Designing a minibinder for a Pectobacterium tail fiber assembly protein

The surface this binder covers is a mixed one, where strands, loops and helices present hydrophobic side chains among polar and charged neighbours. It belongs to a tail fiber assembly protein from Pectobacterium, and the sequence used here may be just one domain of that protein.

Target sequence: MNNFIKFKKYTPKNKKELLNYNEIFLISDSGDDWYECQNRFSKNTIKVMYDENNVFRSLSKDVSSFFPIEMSVAELTDVPDKADINGGWIFDGNSVIPRVYTLAENIERADDKKKLLLNLINQDVIPLQDAVDLGIASEEEENKLNAWKKYRVLLMRLDTSKAPDVEWPEEPVS

Starting minibinder, 69 residues: MVRLEEHQKNKLIATVRLGGQDYVLTLKRKNGRVSFYAEGGKLLPEDSPPVQVFIAHIREEPHIRYLLQ

The two are predicted to dock like this:
């Protein structure tokens, strides 16, 4: 089972022989060119891409579909059906398994989610508030505005220090 | 909030949650251009809110950030 580690940008010796001078080329820590080493993978395996922290980032049966810039590529016979590519899984050298986060990482993830949600709320609140301020808001628009404002207050007060055990307020239905 | 569904060298599919609704968006990269499509293949303006949320997520993730370059 192949495992090519830490592909990085490089300039091949014979750049002028390439089809596209703007093509980005990658080389592994062991000196393997990404496009040349693709033929070494079995057609029937699952190819997995993972980052420098071993976080699982992509899978495919077709290795040519990857662009592993700053990443590693391995091949496996199996990957759990519930695994996804959103950072919750790692490659441990043999298998794709669930990621375990530290307390500090969980707090940072919760804080980042809180900041994102607060920023997105303003996009919904501003036009509704304008309609109310101009006296042209419908009853439905006023109810929506109040729901979004309540949600924003609950988010602002949310304590993330006990992540991942955080009670996220329910998003208003539009 | 953005959940990645599929990642290929020149294609990225994600579900973007915005305003209590889910938007399934496809990024395609061709000839140095990036285009965004709704579910069903309709081309979306880059300045539409779900696309802007998707772009912001891509810029934060080193392994897919190249798609916007």
């Amino acid at each position: 089972m192949n495992n090519f580690i830490k592909f990085k940008k490089y300039t091949p010796k014979n750049k002028k022989e390439l089809l596209n001078y703007n093509e980005i080329f990658l080389i592994s820590d062991s000196g393997d060119d990404w496009y040349e080493c693709q033929n070494r993978f079995s057609k029937n395996t699952i190819k997995v891409m993972y980052d420098e922290n071993n976080v699982f980032r992509s899978l495919s049966k077709d290795v040519s579909s990857f662009f592993p810039i700053e990443m590693s590529v391995a091949e496996l016979t199996d990957v759990p059906d519930k695994a996804d590519i959103n950072g919750g899984w790692i490659f441990d050298g043999n298998s794709v398994i669930p990621r375990v986060y530290t307390l500090a990482e969980n707090i940072e993830r919760a804080d980042d989610k809180k900041k994102l949600l607060l920023n997105l709320i303003n996009q919904d609140v501003i036009p509704l508030q304008d309609a109310v301020d101009l006296g042209i808001a419908s009853e439905e628009e006023e109810n929506k505005l109040n729901a979004w404002k309540k949600y924003r207050v609950l988010l602002m007060r949310l304590d993330t220090s006990k992540a991942p055990d955080v009670e996220w307020p329910e998003e208003p239905v539009s | 909030m953005v959940r990645l569904e599929e990642h290929q060298k020149n294609k990225l599919i994600a579900t973007v949650r915005l305003g209590g609704q889910d938007y399934v968006l496809t990024l395609k990269r061709k000839n140095g251009r990036v285009s965004f499509y709704a579910e069903g293949g309709k081309l979306l303006p880059e300045d539409s809110p779900p696309v802007q949320v998707f772009i912001a997520h891509i810029r934060e993730e080193p392994h897919i950030r190249y798609l916007l370059q």

At the start, the binder's first strand runs along the target, placing M1 against target L117, L4 against I85 and Q8 against S65, while H7 makes a backbone hydrogen bond to target S58. Binder loop residues K9 and Y66 meet target F67, and binder H63 rests on target M49, R57 and M71.

All structures and binding effects here are computed, and only experiments could confirm them. Each candidate is built from the best design so far and compared with it, and substitutions always refer to the binder.

1. With E6L, G19L and Y66W, predicted affinity falls sharply. Beforehand, binder E6 grazes target I85, G19 grazes D124, and the Y66 ring lies against target F67 and I69. The candidate cannot be placed reliably on the target, so its contacts are unknown. Larger side chains might crowd either loop, but no single substitution can be blamed.

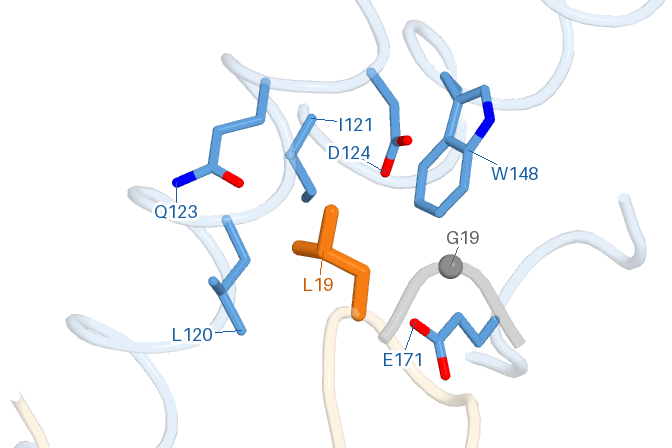
G19L near target Q123, D124 and W148, with the old side chain gray, the new one orange and target residues blue. Only one of the repeated predictions is pictured each time, with dashes for its possible hydrogen bonds; some don't hold up in repeat predictions, and the text doesn't count them.

2. The candidate carrying L4M, Q8E and K9Q lowers predicted affinity. Binder M4 and E8 keep their predecessors' partners, and Q9 retains the backbone hydrogen bond with target S65 and the packing on F67. What disappears is the lysine's salt bridge to target E23 and its hydrogen bond to Y35. Glutamine is shorter and uncharged, which accounts for those local losses, though not necessarily for the outcome.

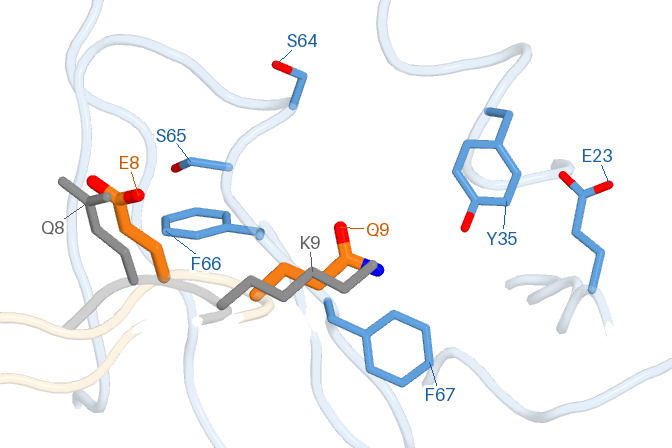
K9Q and Q8E beside target E23, Y35, S65 and F67.

3. L4Q, E5D and R17K make the modelled interface deteriorate severely. In the starting design, binder L4 packs against target I85 and makes a backbone hydrogen bond to N86, while E5 only brushes I85 and R17 has no lasting partner. No dependable pose emerges afterwards. Since the other two changes preserve charge, placing a polar glutamine beside an isoleucine is a reasonable suspect.

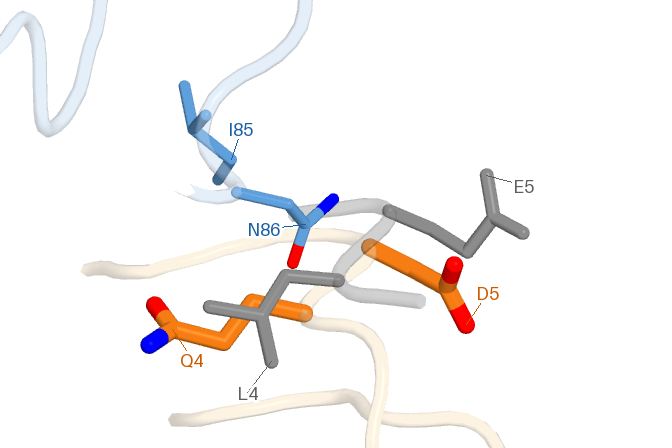
L4Q and E5D with target I85 and N86.

4. When L4S, K9A and H63K are combined, predicted affinity drops steeply. The binder adopts a different pose, in which none of the three positions holds a steady contact. Packing against target I85, F67 and the patch around M71 is lost at these positions, suggesting that too many supports have been removed at once.

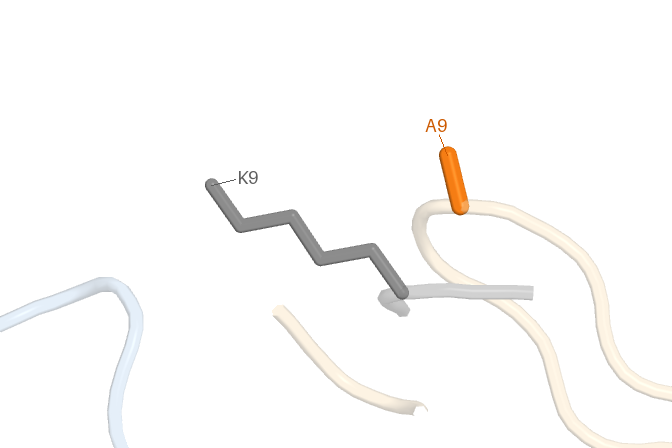
K9A with the earlier binder overlaid on the new pose and no target residues drawn.

5. M1L, Q8Y and K9Q leave predicted affinity about the same. Binder position 1 trades packing on target L117 for a light touch on L120, and Y8 still lies against target S65. Q9 again lacks the links to target E23 and Y35, so these seem either dispensable or offset by the other changes. The starting design remains the best design so far.

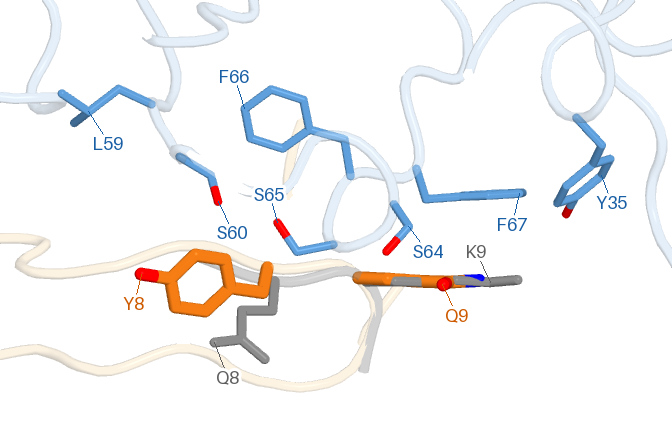
K9Q and Q8Y near target Y35, S65, F66 and F67.

6. Introducing L4F, E5W and G19E brings a large fall in predicted affinity. Binder positions 4 and 5 originally sit by target I85, and position 19 by D124, but the new arrangement is too uncertain to read. Two adjacent aromatic rings may be too bulky for this strand, or the new glutamate may be repelled by target D124.

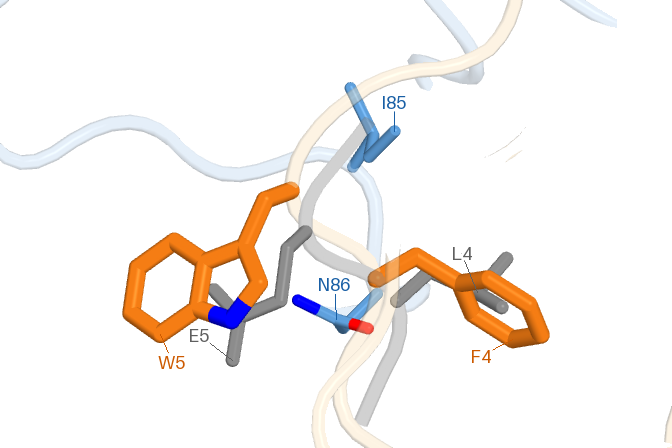
L4F and E5W beside target I85 and N86.

7. The modelled interface deteriorates with E5I, E61D and Y66F. Binder F66 still packs against target F67 and I69 without the tyrosine hydroxyl, and I5 still grazes I85. The shorter D61 loses a faint contact with target R57. Binder H63 also leaves R57, gaining packing on target D51 and a hydrogen bond to E52, while binder H7 picks up target M49. This mixture of gains and losses offers no clear explanation.

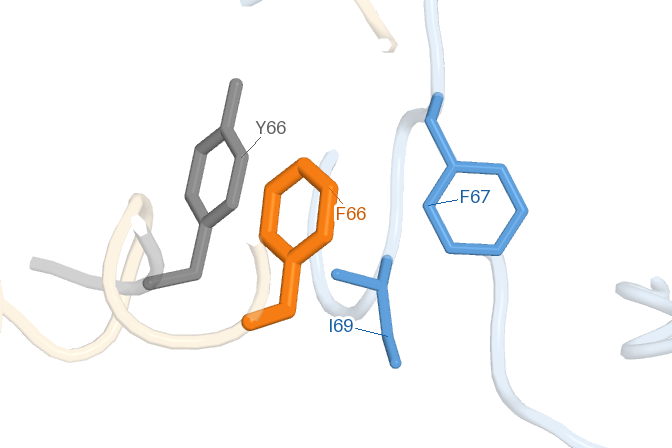
Y66F next to target F67 and I69.

8. R3T, L4E and H63D send predicted affinity far down, and no trustworthy pose remains. Binder R3 initially just skims target N86, whereas L4 and H63 cover surfaces that include target I85, M49 and M71. Carboxylates are costly to strip of water, so placing them against such hydrophobic residues is a plausible cause, even with target R57 nearby.

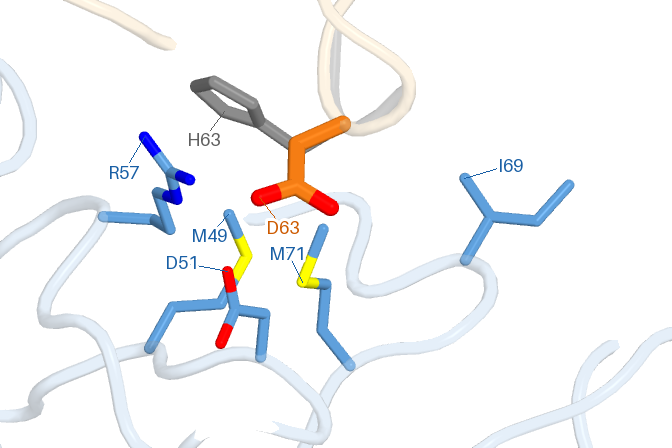
H63D overlaid on the earlier pose, among target M49, D51, R57 and M71.

9. For R3Y, E6V and L18A, the modelled interface is much worse. The original residues make only glancing contacts: R3 with target N86, E6 with I85, and L18 with L120 and Q123. Those contacts do not explain so large an effect, and the candidate has no reliable placement to inspect.

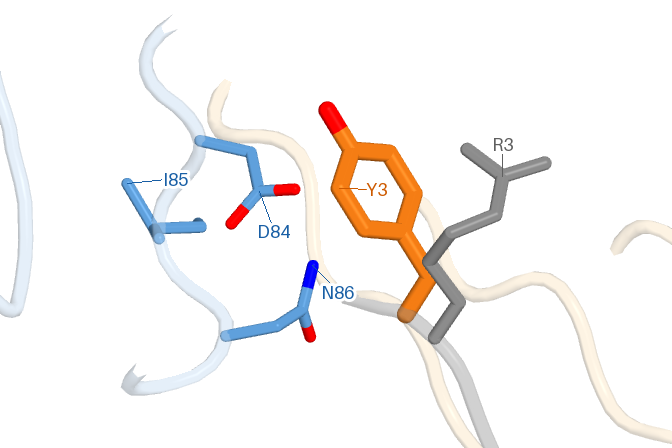
R3Y overlaid on the earlier pose, by target D84, I85 and N86.

10. Predicted affinity holds roughly steady with L18E, G19N and E61Q. Binder position 18 loses its light contacts, N19 grazes target Q123 instead of D124, and Q61 still brushes target R57. These marginal contacts appear to tolerate polar replacements, but the candidate is not carried forward.

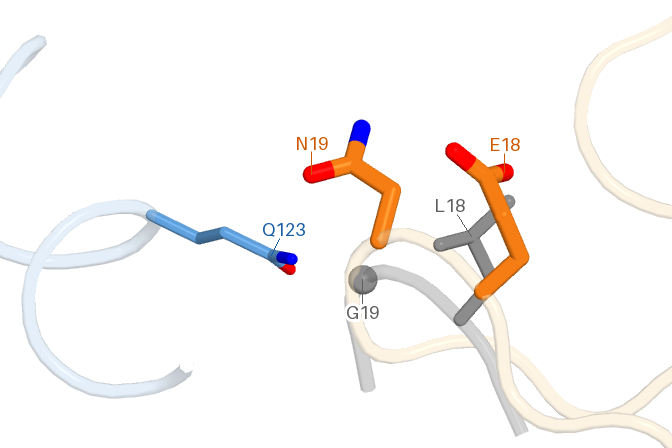
G19N and L18E near target Q123, with the earlier binder overlaid on the new pose.

11. Together, K9Q, G19R and P49I reduce predicted affinity. Binder R19 forms a salt bridge with target D124, packs against W148 and makes a backbone hydrogen bond to E171, while I49, in the binder's helix, reaches target Q123. Meanwhile Q9 gives up target E23 and Y35. Attractive new contacts evidently do not guarantee a net gain, and the cost cannot be assigned to one substitution.

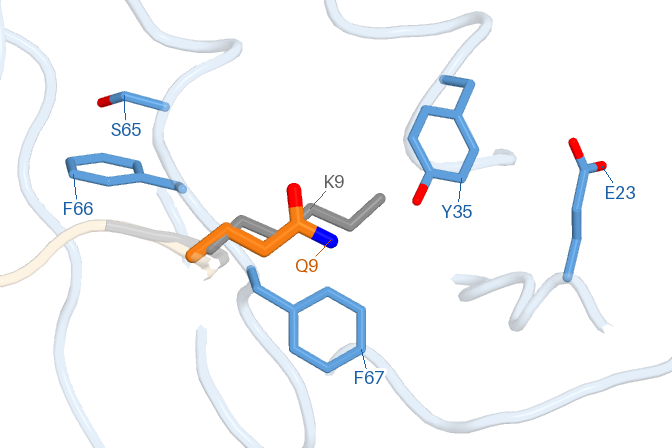
K9Q with target E23, Y35, S65 and F67.

12. Q8P, R17N and E61H cause a steep fall in predicted affinity, leaving the pose unresolved. Of the original residues, Q8 packs against target S65, E61 lightly meets R57, and R17 has no steady contact. Proline lacks a backbone amide hydrogen and fits poorly in strands, so it may disrupt the neighbouring backbone bond between binder K9 and target S65.

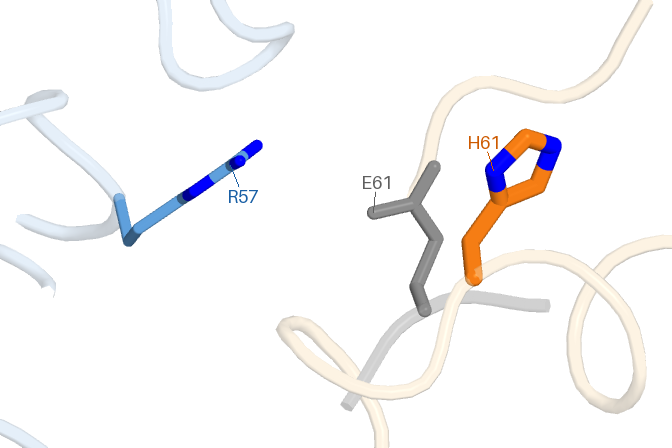
E61H overlaid on the earlier pose, beside target R57.

13. With R3G, L18A and V53I, the modelled interface deteriorates greatly. Binder G3 still skims target N86, and both A18 and I53 lightly touch target Q123, so the contacts reveal little. L18A also appears in candidate 9, raising the possibility that alanine here weakens the binder's own fold, but it is never tested alone.

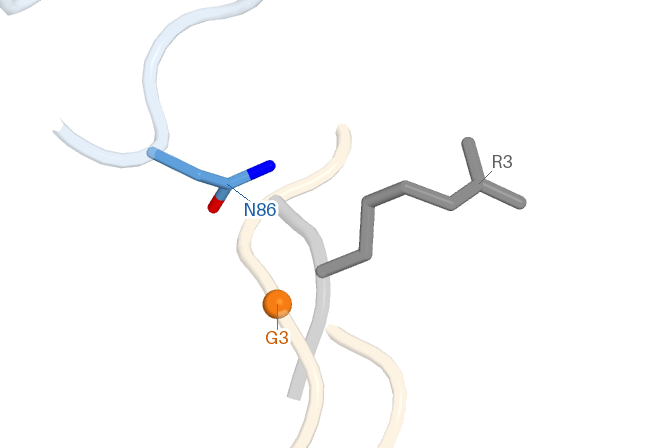
R3G next to target N86.

14. Predicted affinity plunges with G20Y, Q21H and Y66R. Binder G20 and Q21 have no stable partners beforehand, while Y66 covers target F67 and I69. There is no credible new pose, but replacing an aromatic ring with a charged, flexible arginine would be expected to suit that hydrophobic pair poorly.

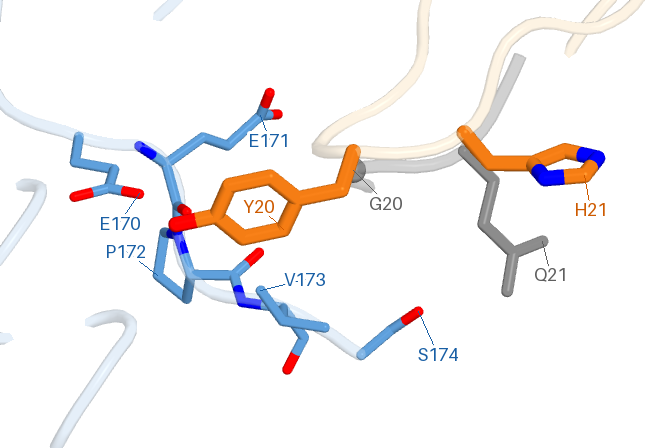
G20Y and Q21H overlaid on the earlier pose, near target E170 through S174.

15. With Q8L, G19R and H63Y, predicted affinity rises. Binder L8 keeps target S65 and adds F66, a natural partner for a hydrophobic side chain. R19 packs against target D124, forms a salt bridge with it and hydrogen bonds to the backbone of Q123. Y63 lies on target F67 instead of the histidine's patch, and binder K9 loses its hydrogen bond to target Y35. Added packing and charge pairing may both help, although candidate 11 shows that G19R does not ensure a gain. All three substitutions are carried forward in the new best design so far.

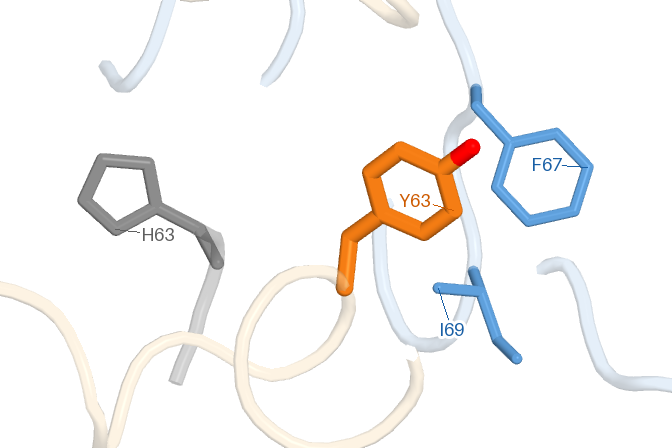
H63Y by target F67 and I69, with the earlier binder overlaid on the new pose.

16. Adding E5L, L18Y and G20H to that design improves the modelled interface. Binder L5 only brushes target I85, as the glutamate does, and Y18 has no steady contact. The clearest change is at position 20, where glycine merely grazes target E171 but histidine hydrogen bonds to D124 and packs against D124 and W148. Its polar, aromatic ring seems well matched to an acid beside a tryptophan, though its contribution is not isolated. Binder Y63 also gains a hydrogen bond to target R57, and R19 now bonds to target Q123 through its own backbone. These substitutions are kept.

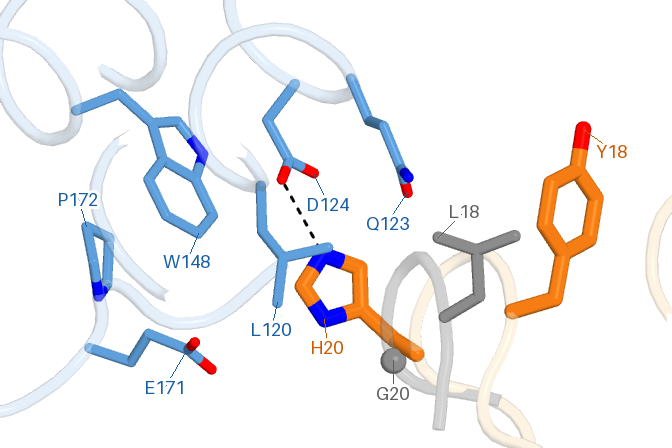
G20H and L18Y among target L120, Q123, D124, W148 and E171.

The overall best design is candidate 16, which carries E5L, Q8L, L18Y, G19R, G20H and H63Y. Its interface is modelled with confidence, and its predicted affinity is far above that of the start.

Final sequence: MVRLLEHLKNKLIATVRYRHQDYVLTLKRKNGRVSFYAEGGKLLPEDSPPVQVFIAHIREEPYIRYLLQ

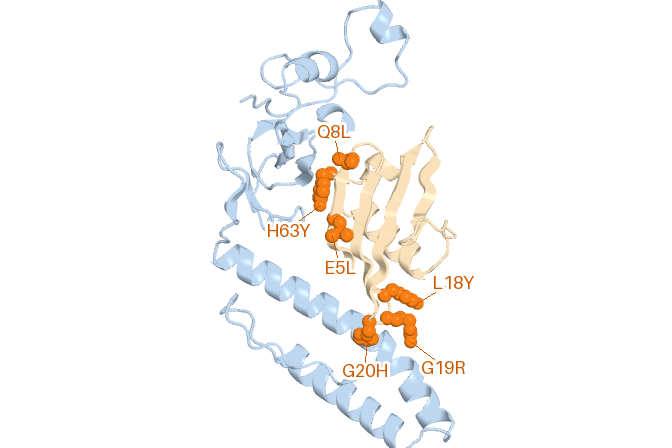
The final complex, with the target pale blue, the binder pale orange and side chains that differ from the start as orange spheres.

What does this target want from a binder? Because substitutions always come in groups, the preferences at each position are inferences. The predictions favor a first strand held by backbone hydrogen bonds, from binder L4 to target N86 and H7 to S58, continuing with loop residue K9 to S65. Along it they favor leucine at position 4 against target I85, leucine at 8 against F66, and lysine at 9 across F67, although the salt bridge to E23 is not among the final contacts. Binder M1 adds packing on target L116, and R3 pairs with target D84.

In the binder's loops, the predictions favor arginine at 19 and histidine at 20, facing target Q123, D124 and W148. They also favor tyrosine at 63, which ends up against target R57 and M71, and tyrosine at 66 against F67.

The changes to avoid are those that accompany lower predicted affinity: any tested replacement of binder L4 or Y66, proline at 8, alanine at 18, and lysine or aspartate at 63. Overall, the predictions favor preserving the strand's backbone bonds and hydrophobic anchors while extending loop side chains toward the target's helices.